The target is a DUF1878 family protein from Peribacillus.

Target sequence: MNQEEKIKELEYELFLLKHAFFKLQASMAPNLKSRYYELLSHGFTEQEVSELDRFFMWVYGTKNYPTKEEMRKKMADIKNMEMEELHIASVKKILLAYQADGVFPVIDFILEDFQNVDVNTEK

Starting minibinder: SSMLLTRKNVILHLEILLRYMRSGDEENQEDFVENFIKVLKDQAKEASEEDKKLYKKVIKMLKKVKSGEAKADDLEEFIKELQ

The predicted pose of the binder on its target:
Amino acid sequence: MNQEEKIKELEYELFLLKHAFFKLQASMAPNLKSRYYELLSHGFTEQEVSELDRFFMWVYGTKNYPTKEEMRKKMADIKNMEMEELHIASVKKILLAYQADGVFPVIDFILEDFQNVDVNTEK
Amino acid sequence: SSMLLTRKNVILHLEILLRYMRSGDEENQEDFVENFIKVLKDQAKEASEEDKKLYKKVIKMLKKVKSGEAKADDLEEFIKELQ
């Protein structure tokens, strides 16, 4: 099996695994708050996660707390999206997942500007 | 205050740094190290004596990473010693 065929096989196995995992999560843990789940659900690449983690440490070190609009813009830029394509509720969900995992204490301060954002805007 | 870095948080941040070092992500590594040192120095002002000792030990390792004296394997071993 050449490298391209192996990569395609691995991509298909990953697709199956992700599909099965999301179905299992919906069935057995619908209220799961997990950083890796939320990043996977939003299709973050390794480089995008690296830049987001660096940004959170930068906020922590400089105390330059972004507004909710600035946070939405930053996250959209990292994902190479237009700001309008990234819903503010999705931004808050990602921040809440980071908060739940406790990786960056600074997330608590960022979330202060999100108190009036409803994460269930679809319903 | 509520932003103080626990031992668990410090280890998690070091693991993020280890990922940068092993992937060769020099730009994110440099920025992350600089800000991590800044946070630890600021936090040490209000930290317990035990946490101050931890932060000083971590800052010393971070400076070795910044200078190139410590490599990814050195950081990995340091993380294991903290656990």

All structures and binding effects described here were predicted by computation, and none was measured at the bench.

## Trial 1: Leu5 to Glu, Asn28 to Gly

In the starting binder, the first reference, loop residue Leu5 rested on target Tyr60, and Asn28 in helix 2 lay against target Arg54. The double variant's predicted binding fell far below the reference's. It had no reliable docked position, so contacts could not explain the loss, and either substitution could have been responsible.

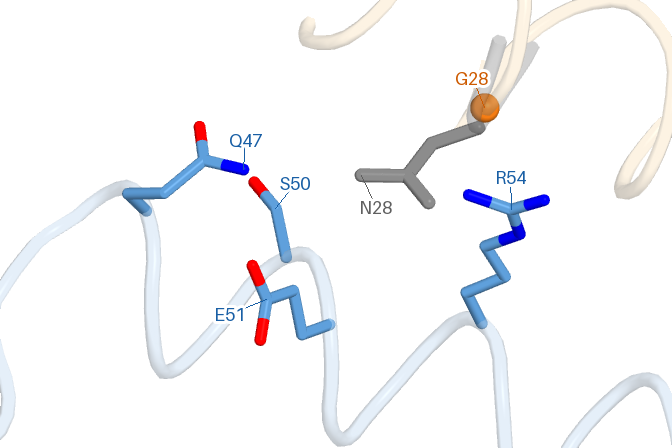
Asn28 to Gly, with the old side chain in gray, the new residue in orange, and target Gln47, Ser50, Glu51 and Arg54 in blue. Only one of the repeated predictions is pictured each time, with dashes for its possible hydrogen bonds; the text goes by what most predictions agree on, which may be fewer bonds.

## Trial 2: Asp31 to Glu

Binder Asp31, in helix 2, formed a salt bridge with target Arg54. The longer Glu was flagged as probably looser than the reference in the prediction. The bridge survived and new hydrogen bonds appeared elsewhere, although binder Asn35 lost touch with target Gly61. These mixed changes gave no clear explanation.

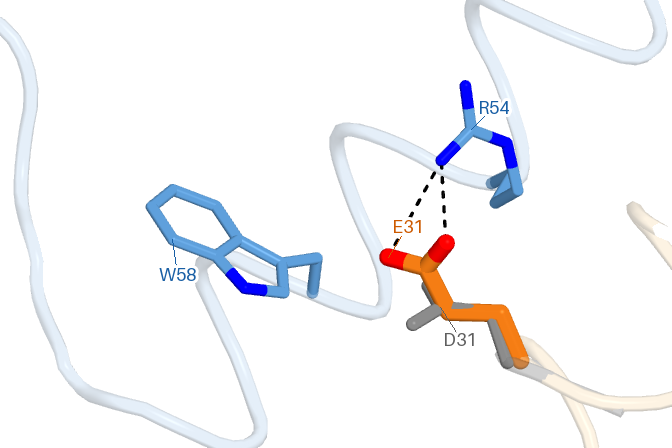
Asp31 to Glu beside target Arg54 and Trp58.

## Trial 3: Leu5 to Ile, Leu12 to Trp

Binder Leu5 contacted target Tyr60, while Leu12 in helix 1 met target Val103. Together, the substitutions seemed to do nothing for predicted binding. Trp12 reached target Gly102 as well as Val103, but Ile5 only grazed Tyr60, so a gain and a loss may have cancelled.

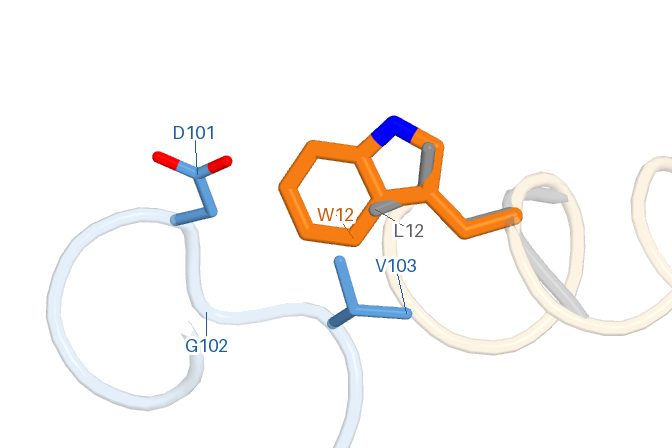
Leu12 to Trp near target Asp101, Gly102 and Val103.

## Trial 4: Ser2 to Ile

Ser2, in the binder's opening loop, only brushed target Pro105 and Phe109. The Ile variant's modelled binding paralleled the reference's. Ile2 made just a glancing contact with Phe109, probably burying too little hydrophobic surface to matter.

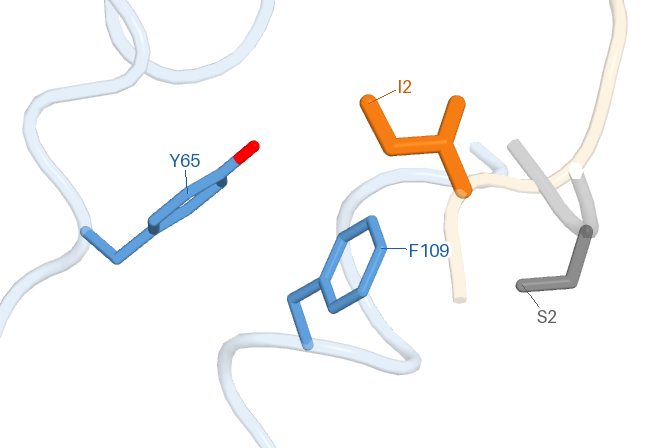
Ser2 to Ile near target Tyr65 and Phe109, with the old binder overlaid on the new pose.

## Trial 5: Ser23 to Asn

Binder Ser23, in helix 1, had no consistent partner on the target. The prediction flagged Asn as probably tighter than the reference. Asn23 hydrogen-bonded to target Glu46, suggesting that its amide spanned a gap the short hydroxyl could not. This variant became the reference.

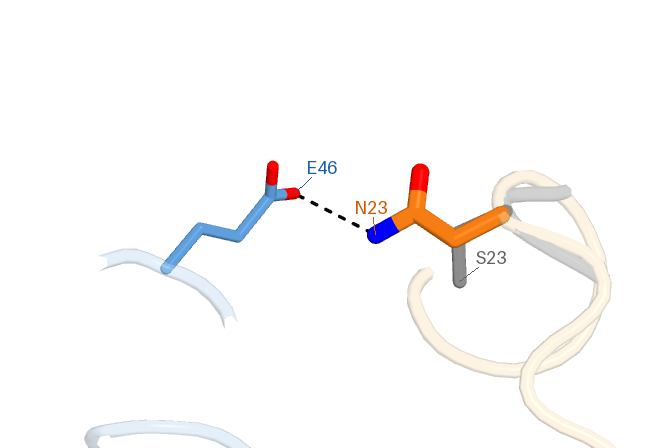
Ser23 to Asn beside target Glu46.

## Trial 6: Asn35 to Ser

Binder Asn35, in helix 2, nestled against target Met57, Trp58 and Gly61. The change to Ser seemed to hurt predicted binding badly. No dependable complex emerged, but the smaller side chain may have left this patch underfilled.

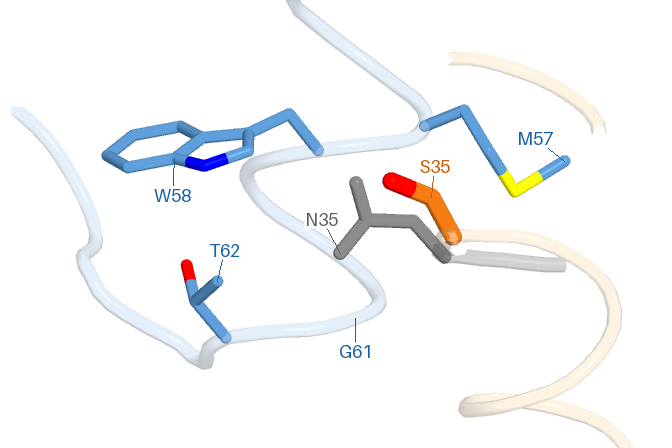
Asn35 to Ser among target Met57, Trp58, Gly61 and Thr62.

## Trial 7: Phe32 to Ile

Binder Phe32, also in helix 2, pressed against target Met57 and Phe104. The Ile variant greatly underperformed the reference in predicted binding, and its placement was uncertain. Although hydrophobic, a branched Ile probably could not replace the reach and flat face of the ring.

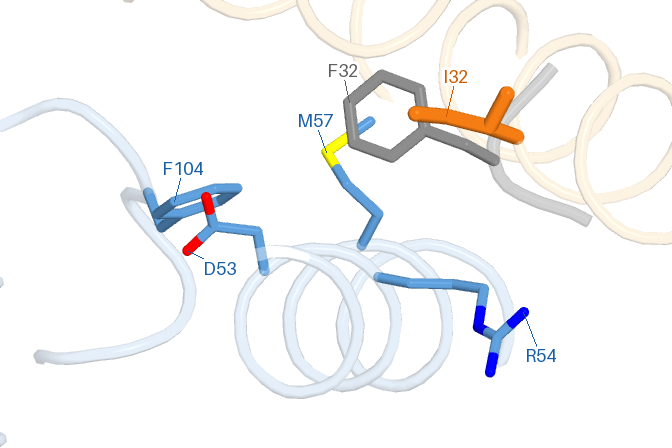
Phe32 to Ile near target Asp53, Arg54, Met57 and Phe104.

## Trial 8: Asn35 to Trp

This substitution put a large ring where binder Asn35 met target Met57, Trp58 and Gly61. It was predicted to be far looser than the reference, and no convincing binding mode was found. Since Ser had also fared poorly, the site may need something close to Asn in size and polarity.

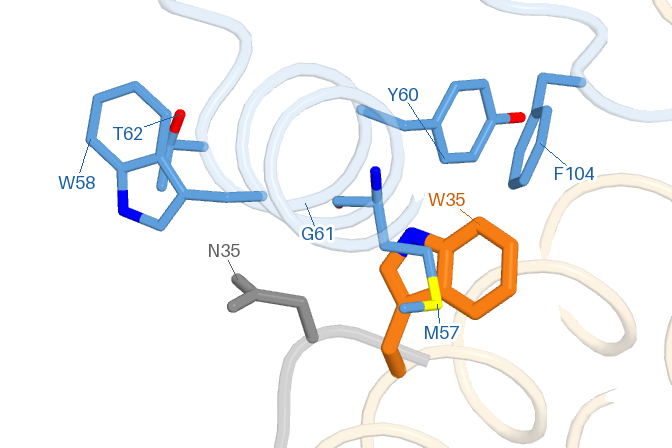
Asn35 to Trp near target Met57, Trp58, Tyr60 and Gly61.

## Trial 9: Val39 to Asn

Binder Val39, in helix 2, leaned on target Tyr60. The change to Asn seemed to hurt modelled binding severely. The variant could not be placed reliably, perhaps because a polar amide is costly to bury where Val had offered the ring a nonpolar surface.

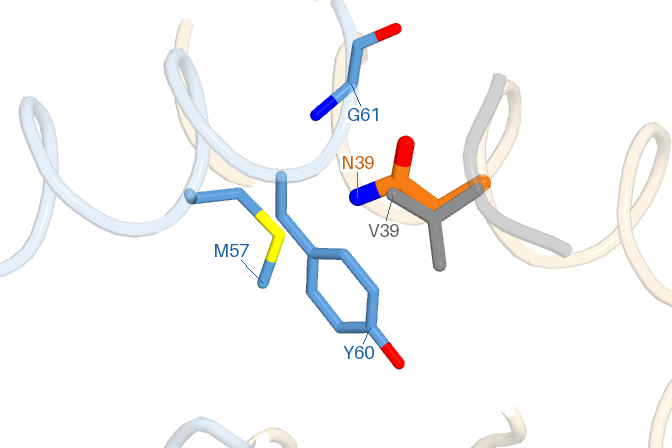
Val39 to Asn beside target Met57, Tyr60 and Gly61.

## Trial 10: Asn9 to Gln, Tyr20 to Met

In binder helix 1, Asn9 hydrogen-bonded to the backbone of target Gly102 and touched Pro105. Binder Tyr20 lay on target Ser50 and hydrogen-bonded to the backbones of Ser50 and Arg54. The double variant outperformed the reference in predicted binding, and both substitutions were carried forward.

Gln9 kept the old contacts, while Met20 packed against Ser50 and Arg54 without hydrogen bonds. Binder Phe32 gained contact with target Asp53 and binder Gln43 bonded to target Tyr60, while binder His13 lost its hydrogen bond to target Val103. Flexible Met may have let the helices settle better, but neither substitution was tested alone.

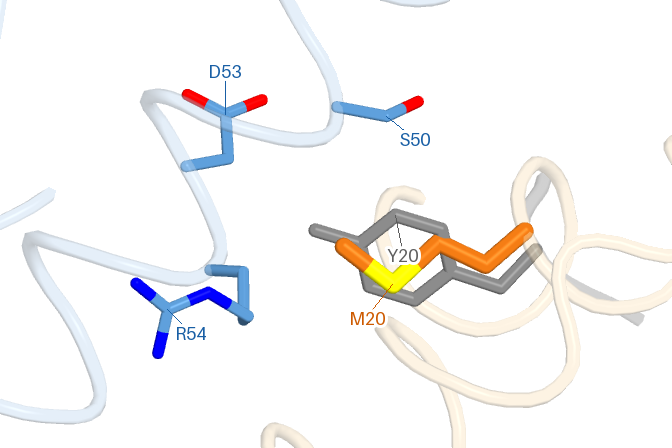
Tyr20 to Met beside target Ser50, Asp53 and Arg54.

## Trial 11: Gln9 to Met

Binder Gln9 bonded to the backbone of target Gly102 and rested on Pro105. Met was flagged as probably much looser than the reference in the prediction. It kept the Pro105 contact but lost the hydrogen bond. As the two side chains are similar in size, the amide was probably what mattered.

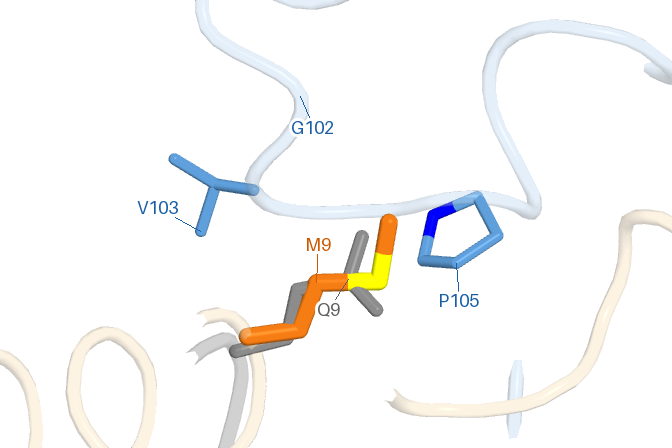
Gln9 to Met near target Gly102, Val103 and Pro105.

## Trial 12: Asn23 to Thr

Binder Asn23 hydrogen-bonded to target Glu46. The change to Thr seemed to make no difference to predicted binding, so Asn stayed. Thr23 sat against Glu46 without the bond, suggesting that steady contact of either kind, which Ser had lacked, was enough.

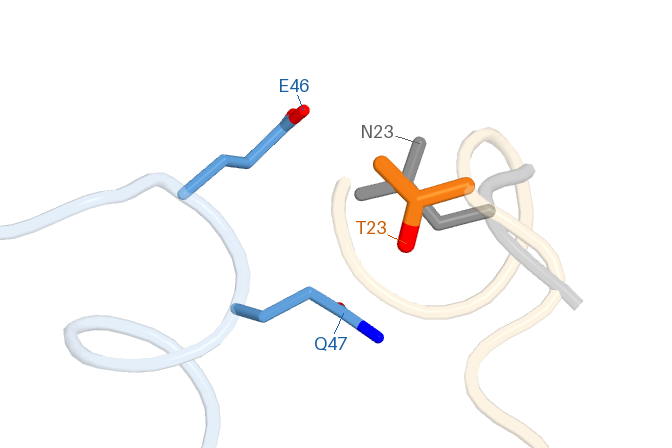
Asn23 to Thr beside target Glu46 and Gln47.

## Trial 13: Arg19 to Val

Binder Arg19, in helix 1, lay against target Glu46. The Val variant's computed binding fell far short of the reference's. Val19 still touched Glu46, so the contacts alone did not explain this. Losing a positive charge near acidic residues was a plausible cause, as Arg19 had formed a salt bridge with target Asp53 in the starting design.

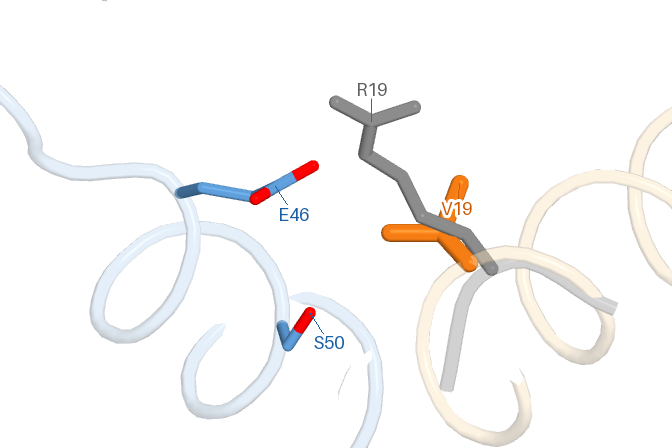
Arg19 to Val near target Glu46 and Ser50.

## Trial 14: Phe36 to Val

Binder Phe36, in helix 2, contacted target Met57. Val came out as probably indistinguishable from the reference in predicted binding and was not kept. Val36 still reached Met57, and binder Val39 now touched it too, possibly making up for the missing ring.

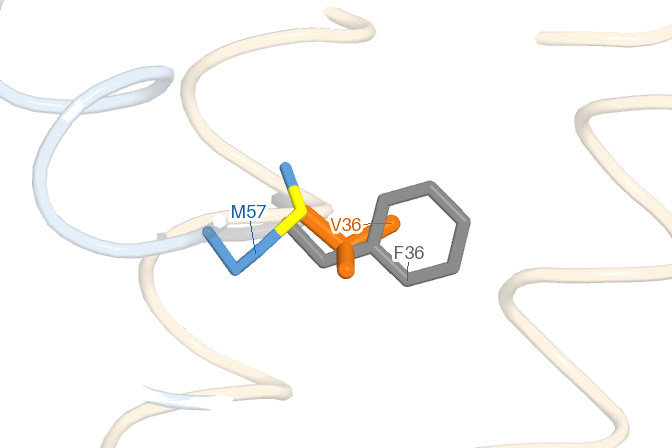
Phe36 to Val beside target Met57.

## Trial 15: Leu12 to Trp, Asp31 to Tyr

Binder Leu12 touched target Val103, and binder Asp31 paired with target Arg54. The combined change seemed to hurt predicted binding greatly.

Trp12 again covered target Gly102 and Val103. Tyr31 lay against Arg54 without a salt bridge, and Arg54 engaged binder Glu27 and Asn28 while losing contact with binder Met20. Trp12 had been tolerated in trial 3, making the loss of Asp31 the likelier cause, though no variant isolated it.

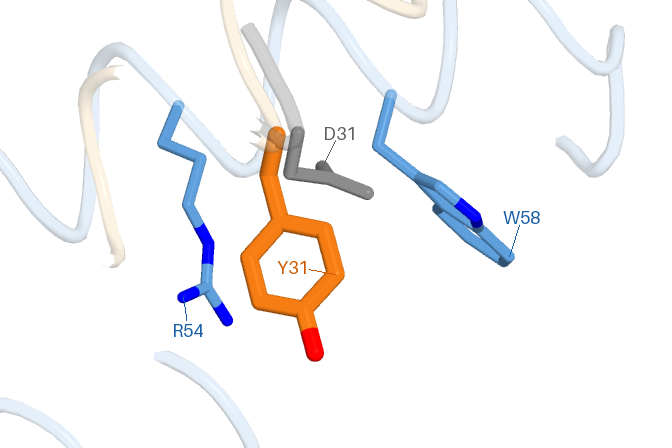
Asp31 to Tyr beside target Arg54 and Trp58.

## Trial 16: Leu5 to Pro

Binder Leu5 now touched both Tyr60 and Pro105 of the target. The Pro variant's predicted binding outperformed the reference's, and the substitution was kept.

Pro5 itself only skimmed Tyr60. However, binder His13 gained contact with that ring and traded its packing against target Val103 for a hydrogen bond to that residue's backbone. Binder Asp42 and Gln43 lost their links to target Lys63 and Tyr60, respectively. Proline may have stiffened the loop in a shape that helped seat helix 1.

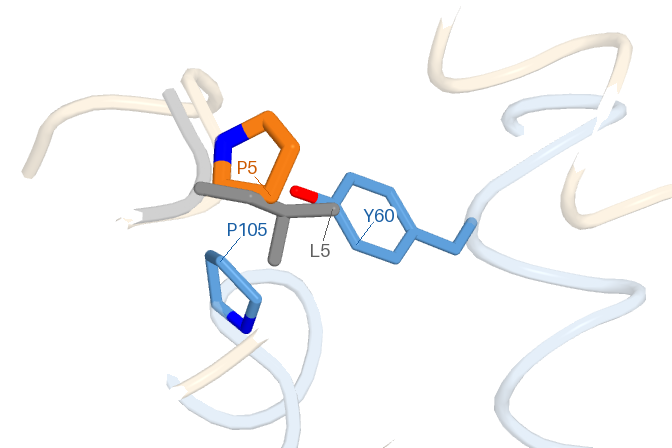
Leu5 to Pro near target Tyr60 and Pro105.

## Trial 17: Met20 to Asn

Binder Met20 lay across target Ser50 and Arg54. The prediction flagged Asn as probably far looser than the reference, with no trustworthy bound arrangement. Both Tyr and Met had been accommodated here, so Asn was likely too short and polar to cover this surface.

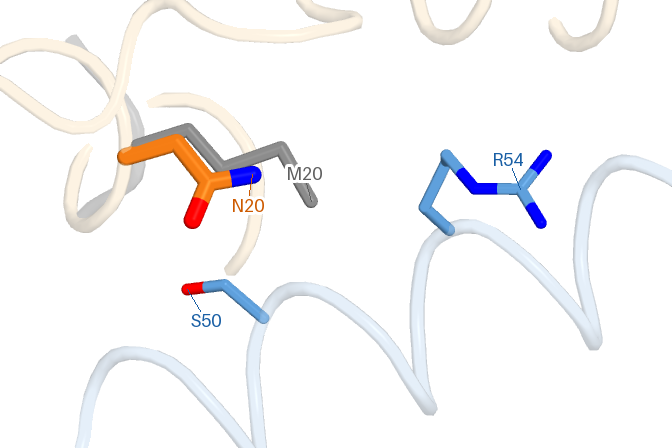
Met20 to Asn near target Ser50 and Arg54, with the variant overlaid on the earlier design's pose.

## What the predictions favored

The best design came from trial 16 and combined Leu5 to Pro, Asn9 to Gln, Tyr20 to Met and Ser23 to Asn. Its predicted binding was far better than the starting binder's, and its interface was modelled with confidence.

Final minibinder: SSMLPTRKQVILHLEILLRMMRNGDEENQEDFVENFIKVLKDQAKEASEEDKKLYKKVIKMLKKVKSGEAKADDLEEFIKELQ

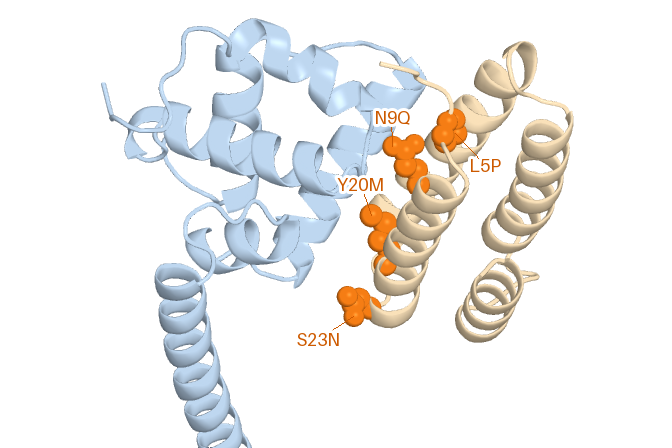
The final complex, with the target in pale blue, the binder in pale orange and the side chains that differ from the start as orange spheres.

The predictions favored close packing over target Met57, Tyr60 and Phe104. On the binder, that meant aromatic Phe32, medium-sized Asn35 and nonpolar Val39, while position 36 accepted a smaller hydrophobic residue. Binder Met3, His13 and Ile16 also covered this patch but were never varied.

Around that core, they favored an amide at binder position 9 for the target's Gly102 backbone, Arg19 near target Glu46 and Asp53, and Asp31 opposite target Arg54. The binder also did best with a long, largely nonpolar side chain at 20, Asn or Thr at 23, and Pro at 5.

The substitutions to avoid, by these predictions, were those that removed the amide at 9, the charge at 19 or the ring at 32, resized 31 or 35, or put a short polar residue at 20 or 39.